Side-chain changes in a minibinder against a pentapeptide repeat protein

The target was a pentapeptide repeat family protein from Cyanophyceae.

Target sequence: MTQTIAQCALQGASELLSRYQRGERHFPQSCLEYAFLRGADLRGANLEGSDLHGANLRYANLRGSNLAKADLRCADLRYADLEGACLEGANLRGSLYNHSTCFPVGFDPVTAGMQPFEF

Starting minibinder sequence: MKLVIEIAIPIIDKKSDDVLDVKQIKIEKEGGKIKIIDKDGKELTLNDIPKSDDGLKVIYNVFASVDGEEVVDVKLNSYEDLIKLIKSLLQ

Here is the predicted structure of the unmutated complex.
């Protein structure tokens, strides 16, 4: 039991992306802490309530995804595309963005506590 | 050949788990010349890089490129490991 859970946590991003490629879209409350999701195609994915704390989402395509109530603290969203995504109740404190990050209409990264990284 | 190392450093209060600040540091090496700066352009040394202590936890998000090609994308929580990586890249 304990070993299986630890292995799933280490393989969570790889399994998520494999399932997404097979057409799955529903991944609520996923354990993706520190997940390496750079460049991932997650368009339309349901990630509601998921733990994405510290995740690498640079260049990720999250258009139209459901990230409501997700934990995105300290996640790296530079160059990510979040247009059309739902971020209601998501925690983005300390997460990174730059000029190339695309946000949903009406979303303010400064008010959300995100940090611009503009080197 | 130009090496660029970008480091984003969330500083987290251990008791509250609040993110208090995110320090941003850039290291450039070109032609043997090394420059370390913060986001405002202020020149720094490696000793100016924040470290964890009794009340604070820091996380080092390290990205490095050589001539625009990414060679490092790692997350570290040890100052010693960060310095080893930086020195390895600067060789």
């Amino acid at each position: 039991m304990t070993q299986t859970i630890a292995q799933c946590a280490l393989q969570g991003a790889s399994e998520l992306l494999s399932r997404y490629q097979r057409g799955e879209r529903h991944f609520p409350q996923s354990c993706l802490e520190y997940a390496f999701l750079r460049g991932a195609d997650l368009r339309g994915a349901n990630l509601e309530g998921s733990d994405l704390h510290g995740a690498n989402l640079r260049y990720a395509n999250l258009r139209g995804s459901n990230l409501a109530k997700a934990d995105l603290r300290c996640a790296d969203l530079r160059y990510a595309d979040l247009e059309g995504a739902c971020l209601e109740g998501a925690n983005l404190r300390g997460s990174l963005y730059n000029h190339s990050t695309c946000f949903p209409v009406g979303f303010d990264p400064v008010t959300a506590g995100m940090q611009p990284f503009e080197f | 050949m130009k090496l660029v190392i970008e480091i984003a450093i969330p500083i987290i209060d251990k008791k509250s788990d609040d993110v208090l600040d995110v320090k941003q540091i850039k290291i450039e090496k070109e032609g043997g010349k090394i420059k370390i700066i913060d986001k405002d352009g202020k020149e720094l040394t490696l000793n100016d890089i924040p470290k964890s202590d009794d009340g604070l936890k820091v996380i080092y998000n390290v990205f490095a490129s050589v001539d625009g090609e990414e060679v490092v994308d790692v997350k570290l929580n040890s100052y010693e490991d960060l310095i080893k990586l930086i020195k390895s890249l600067l060789q």

Every structure and every verdict on binding here was a prediction, and none was checked by experiment.

The first trial was Asp73Asn, on the binder's fifth strand. The starting design could not be placed reliably on the target, so the aspartate had no known partners. The change was disfavored by the calculation. The position of the binder remained uncertain, leaving no contacts to explain the result, and the starting design stayed on as the parent, the best design so far.

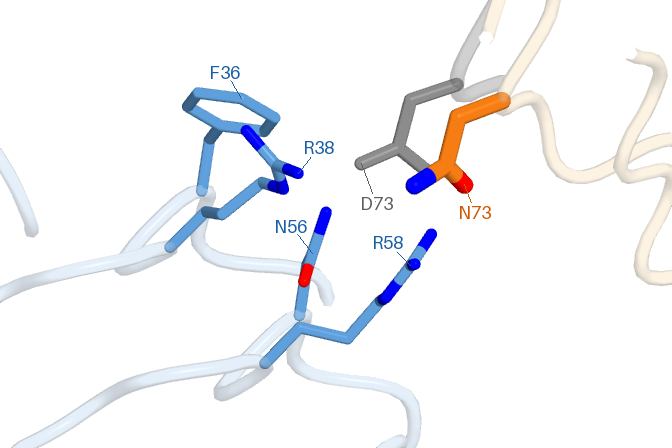
Asp73Asn is shown near target Phe36, Arg38, Asn56 and Arg58, with the old side chain gray, the new one orange and the target's residues blue. In every panel, a dashed line is a polar contact in that particular model; the text follows the consensus of the predictions, so the two can differ.

Trial 2 was Lys75Tyr, on the same strand, where the lysine likewise had no contacts that could be assigned. Computed binding went up, and this became the parent. The binder now took a defined position, with Tyr75 lying against target Ile5, Tyr34, Gly54, Ala55 and Asn56 and hydrogen bonding to the backbone of Gly54 and Ala55. A tyrosine can cover a surface with its ring while offering a polar tip, a combination that probably anchored the binder here.

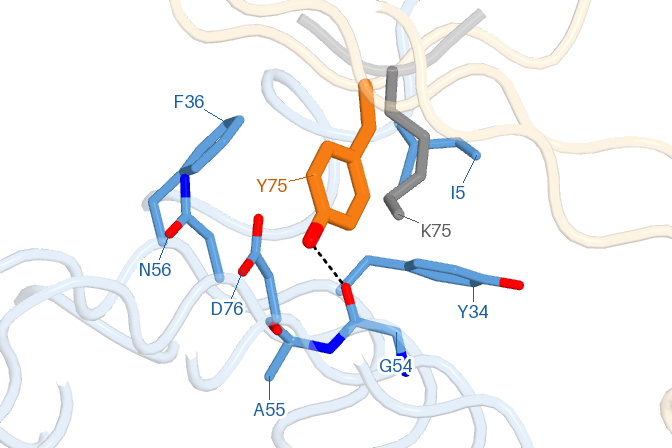
Lys75Tyr is shown with target residues including Ile5, Tyr34, Gly54, Ala55 and Asn56.

Trial 3, Ile25Pro, replaced a residue on the second strand that only grazed target Phe119. It was far inferior by the score, and the binder lost its defined position. So faint a contact could hardly account for that. More likely, proline, which lacks a backbone NH and has a constrained geometry, disrupted the strand.

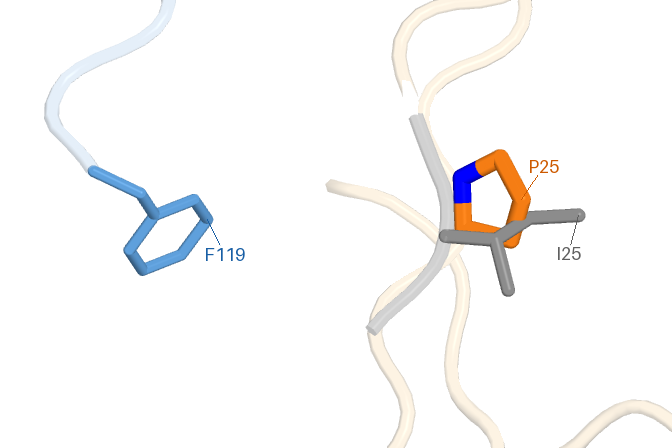
Ile25Pro is shown beside target Phe119.

Trial 4 returned to position 73 with Asp73Glu. In the current parent, the aspartate formed a salt bridge with target Arg38 and a hydrogen bond with Asn56. The variant underperformed in silico and could no longer be placed with confidence. Glutamate keeps the charge but reaches one carbon farther, so the site seemed sensitive to length as well as chemistry.

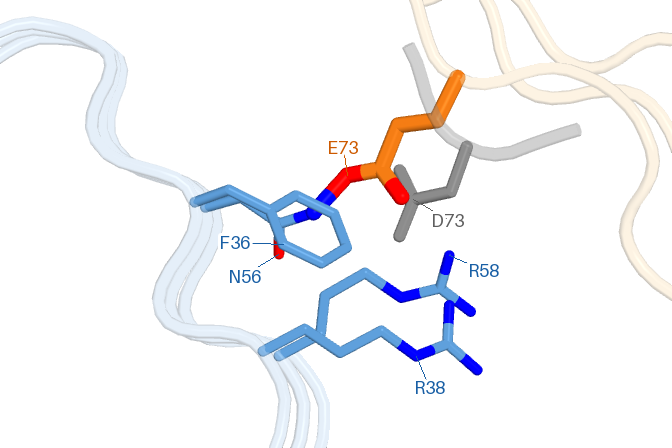
Asp73Glu is shown with target Phe36, Arg38, Asn56 and Arg58.

In trial 5, Phe63Asp, the old ring on the fourth strand had rested against target Arg58. The change was computed to be favorable and was carried forward. Asp63 formed salt bridges with target Arg58 and Arg78, and binder Glu70 also paired with Arg58, although Tyr75 let go of Ala55 and Asn56. A carboxylate apparently suited this positively charged patch better than an aromatic ring did.

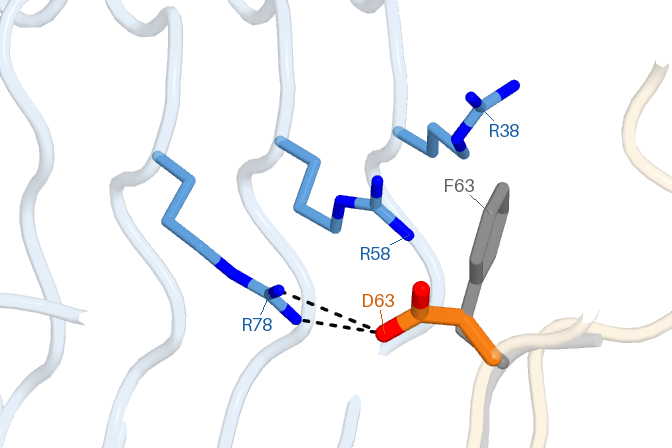
Phe63Asp is shown with target Arg38, Arg58 and Arg78.

Trial 6 was Ile12Ala, on the first strand, where the isoleucine just brushed target Cys74. Computed binding went down sharply, and no reliable placement remained. The light contact did not explain a loss of this size. The bulk of the side chain may have helped to fill the edge of the interface or to support the binder's own structure.

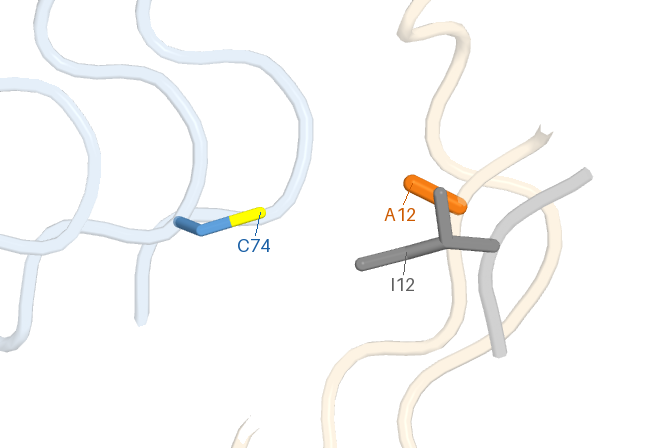
Ile12Ala is shown beside target Cys74.

Trial 7, Glu6Lys, reversed a charge on the first strand, where the glutamate lay against target Phe117. The variant was superior by the score and became the parent. Lys6 kept that contact, extended across Phe119 and hydrogen bonded to its backbone. Lysine's long hydrocarbon stem can lie along aromatic rings, and its amine can donate a hydrogen bond, which glutamate's carboxylate cannot. Both features plausibly helped at the target's C-terminal tail.

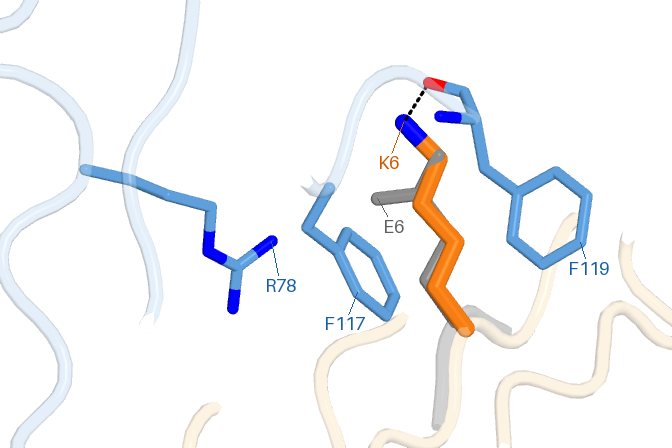
Glu6Lys is shown with target Arg78, Phe117 and Phe119.

Next door, trial 8 made Ile7Thr, at a residue in only marginal contact with target Phe117. The calculation was essentially indifferent, and the parent was kept. Threonine touched the ring just as lightly. Neighboring side chains on a strand point to opposite faces, so position 7 probably faced largely away from the surface that Lys6 engaged.

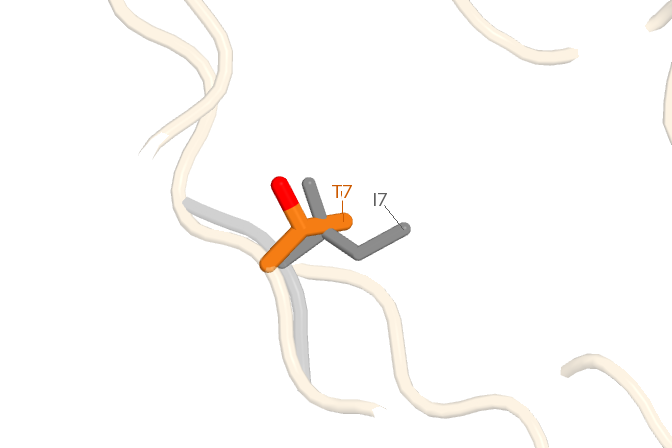
Ile7Thr is shown with no target residue close enough to be drawn.

Trial 9 was Tyr75Arg. The tyrosine sat against target Tyr34 and Gly54 and hydrogen bonded to the Gly54 backbone. This change was computed to be unfavorable. Arginine preserved the hydrogen bond and the Tyr34 contact, but no longer nestled against Gly54. Elsewhere, binder Val19 left target Cys74, binder Ile59 left Tyr34, and binder Asn61 lost its hydrogen bond to Asp76. Taken with the original lysine, this suggested that a ring seated the binder better than a long, flexible, positive side chain.

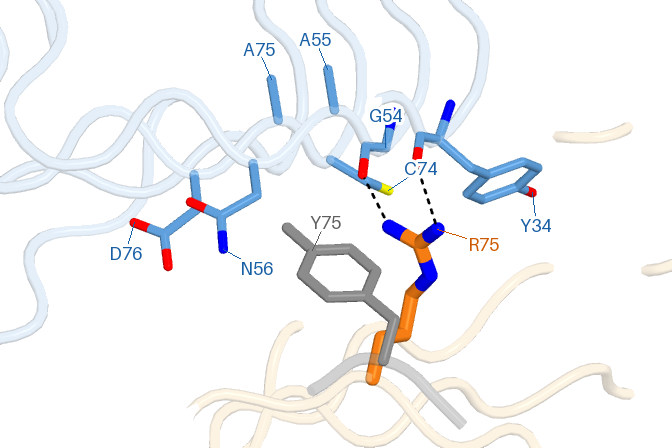
Tyr75Arg is shown with target residues including Tyr34, Gly54, Ala55, Asn56 and Asp76.

Trial 10, Ile59Pro, altered a fourth-strand residue that leaned on target Tyr34. It was strongly disfavored by the calculation. The proline touched Tyr34 and Gly54, and there were fresh contacts from binder Lys57 to Tyr34, Val58 to Cys74 and Asn61 to Leu96. However, binder Asp17 lost its salt bridge to target Arg73, while Asn61 and Tyr75 lost their hydrogen bonds to Asp76 and Gly54. The proline probably distorted the strand and shifted the binder, trading well-matched polar contacts for less useful ones.

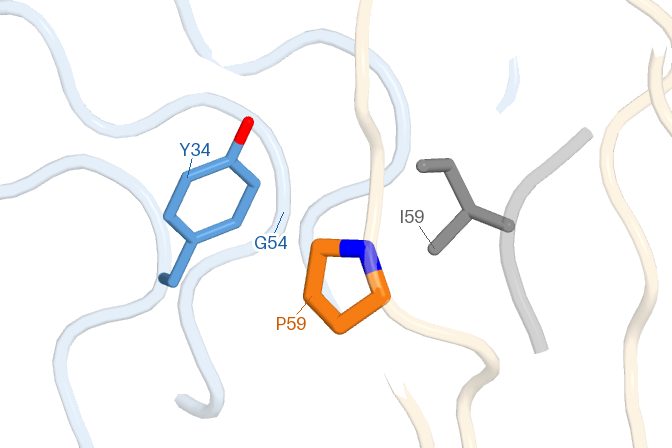
Ile59Pro is shown with target Tyr34 and Gly54, the old binder being laid onto the new pose.

In trial 11, Asp63Tyr, the outgoing aspartate held a salt bridge with target Arg78. The variant underperformed in silico by a wide margin. Tyrosine only skimmed Arg58, and the salt bridge between binder Glu70 and that arginine disappeared too. With both phenylalanine and tyrosine trailing aspartate, a small acidic side chain looked like the better match for these arginines.

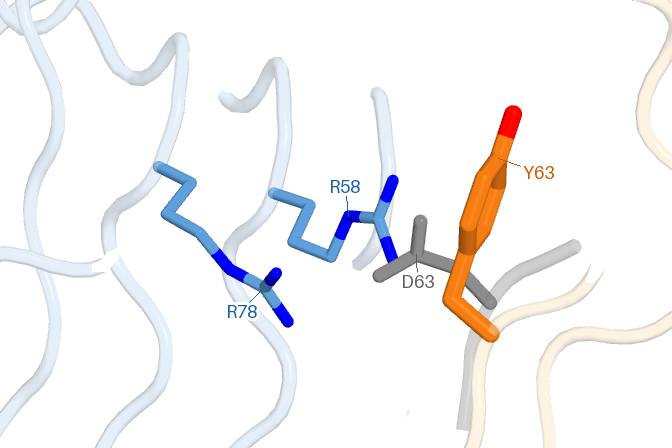
Asp63Tyr is shown with target Arg58 and Arg78.

Trial 12 was Gln24Tyr, on the second strand. The glutamine hydrogen bonded to the backbone of target Pro116 and lay alongside Phe119. Computed binding fell steeply, and the binder's placement became uncertain. A rigid, bulky ring presumably could not reproduce the fit of the slender amide against the target's tail, even with aromatic neighbors on offer.

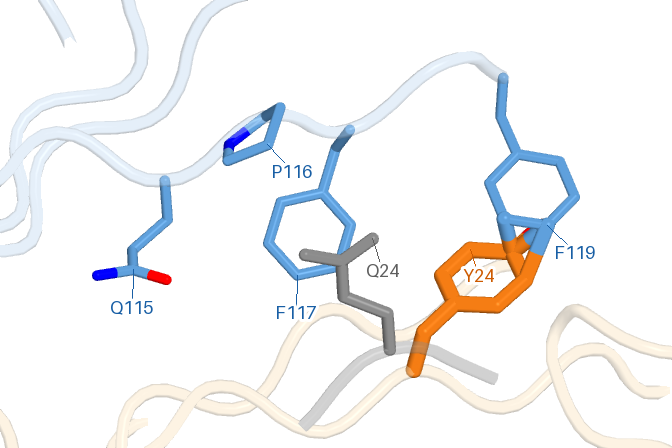
Gln24Tyr is shown with target Gln115, Pro116, Phe117 and Phe119.

Trial 13 was Ile12Tyr, where the isoleucine now made glancing contact with target His53 and Cys74. The variant outperformed the parent in silico and took its place. Tyr12 settled against both residues and hydrogen bonded to His53, while binder Ile59 lost touch with target Tyr34. The order of alanine, isoleucine and tyrosine suggested that this position rewarded a side chain large enough to reach the target, with a polar group as a likely bonus.

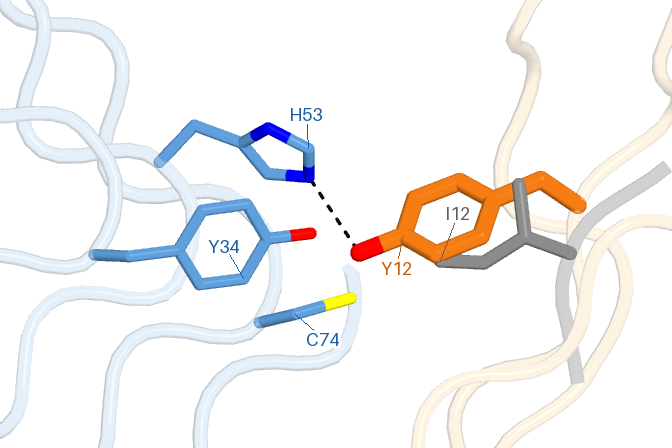
Ile12Tyr is shown with target Tyr34, His53 and Cys74.

Trial 14, Ile7Leu, revisited the isoleucine at the fringe of target Phe117. The variant was about level by the score and was not adopted. Leucine made the same faint contact. Since neither threonine nor leucine made a clear difference, this position seemed to contribute little to the interface.

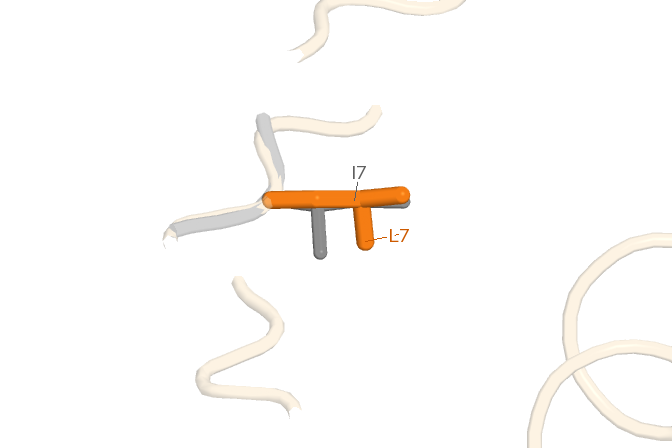
Ile7Leu is shown without target residues, none being near enough to draw.

Trial 15 was Ser65Phe, on the fourth strand, where the serine had no consistent partner on the target. Computed binding was roughly unchanged, so the parent stood. The phenylalanine reached only the edge of target Arg58, apparently too little contact for the added bulk to matter.

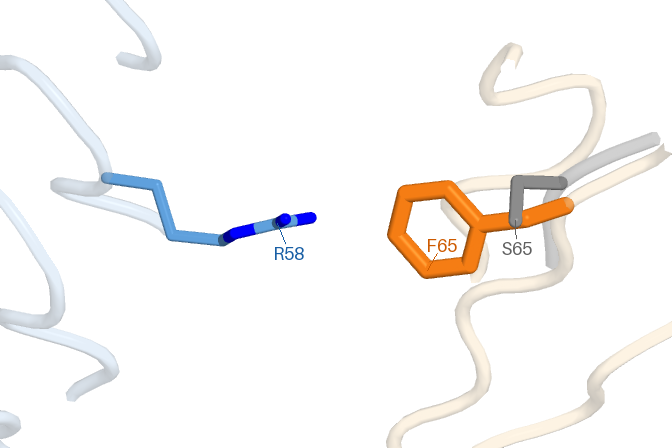
Ser65Phe is shown beside target Arg58.

Trial 16, Gly31Asp, fell in a binder loop, at a glycine with no lasting target contact. It was computed to be about neutral and was set aside. The aspartate found no partner either. The target had several arginines at the interface, but an extra negative charge evidently did little when it was out of their reach.

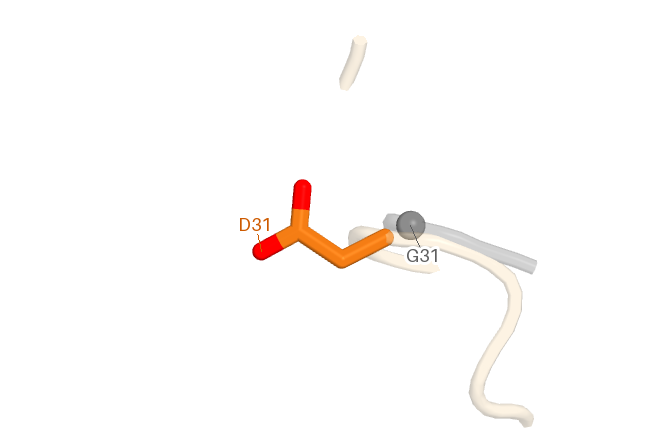
Gly31Asp is shown with no target residue within drawing range.

Trial 17, Ile37Val, shortened a third-strand side chain that lightly touched target Phe119. The variant performed about the same in silico, and the parent was retained. Valine made no persistent contact, which suggested that the original touch had been dispensable.

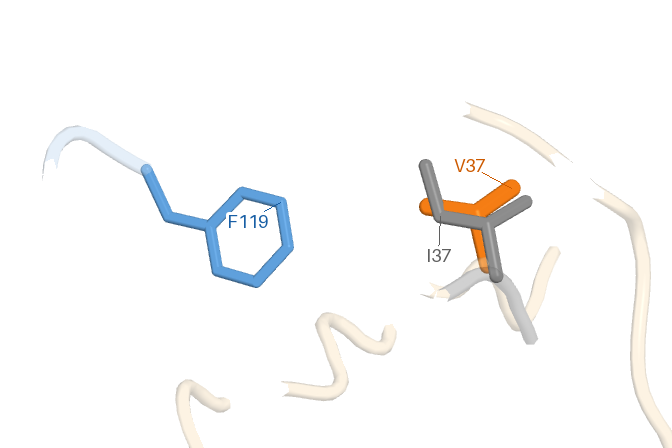
Ile37Val is shown beside target Phe119.

Trial 18 was Glu70Pro, on the fifth strand, where the glutamate formed salt bridges with target Arg38 and Arg58. The variant was inferior by the score. Proline did not engage the target. The loss of the charge pairs was the simplest explanation, though strain in the strand could also have contributed.

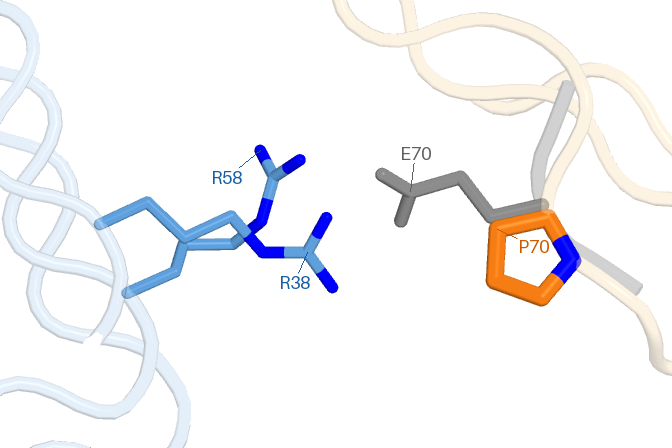
Glu70Pro is shown with target Arg38 and Arg58.

Trial 19, Val22His, replaced a second-strand valine that fitted against target Gly94 and Gln115. The change was disfavored by the calculation. Histidine kept both contacts and added a hydrogen bond to the Gly94 backbone, and binder Asp73 came against target Phe36. But binder Val19 no longer rested on target Arg73 and Arg93. The larger ring may have nudged that nearby loop away, costing more than the new contacts returned.

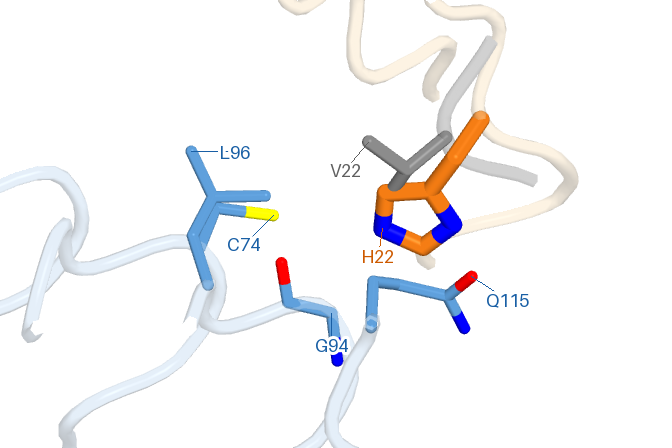
Val22His is shown with target Cys74, Gly94, Leu96 and Gln115.

The best design overall came from trial 13 and carried Lys75Tyr, Phe63Asp, Glu6Lys and Ile12Tyr. It was far superior to the start by the score, and its interface was predicted with confidence.

Final minibinder sequence: MKLVIKIAIPIYDKKSDDVLDVKQIKIEKEGGKIKIIDKDGKELTLNDIPKSDDGLKVIYNVDASVDGEEVVDVYLNSYEDLIKLIKSLLQ

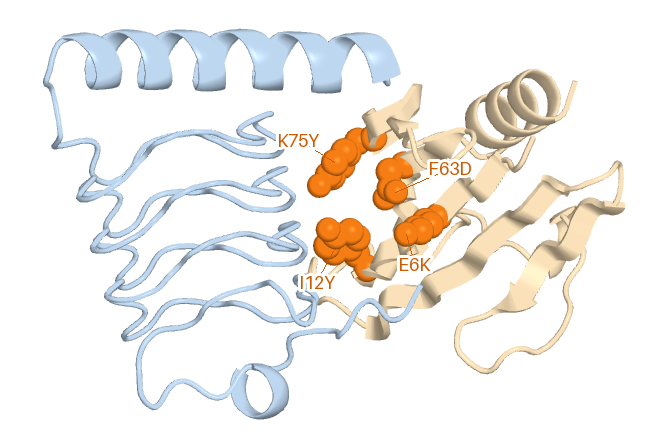
The whole final complex is shown with the target pale blue, the binder pale orange and the side chains that differ from the start as orange spheres.

The predictions favored tyrosines at binder positions 75 and 12, each combining a broad ring with a hydrogen bond. Tyr75 covered target Tyr34, Gly54 and Asn56, and Tyr12 met His53 and Cys74. Opposite target Arg38, Arg58 and Arg78, they favored acidic side chains, namely Asp63, Glu70 and Asp73, with the shorter aspartate preferred at 73. Along the target's tail, from Pro116 to Phe119, they favored slender side chains able to hydrogen bond to the backbone, as Lys6 and Gln24 did. A compact valine was preferred to histidine at 22.

Other binder residues completed the modelled interface without being varied themselves. Asp17 paired with target Arg73, Val19 lay among Arg73, Cys74 and Arg93, and Asn61 hydrogen bonded to Asp76. Ala8, Pro10 and Lys26 added close contacts, while Leu76 and Asn77 met the target's N-terminus.

Positions 7, 31, 37 and 65 tolerated the changes tried but offered no clear gain. The predictions argued against proline in the strands at 25, 59 and 70, aromatic rings at 24 and 63, lysine or arginine at 75, and trimming position 12 to alanine. Above all, they favored new contacts that left the salt bridges and the rest of the binder's fit largely intact.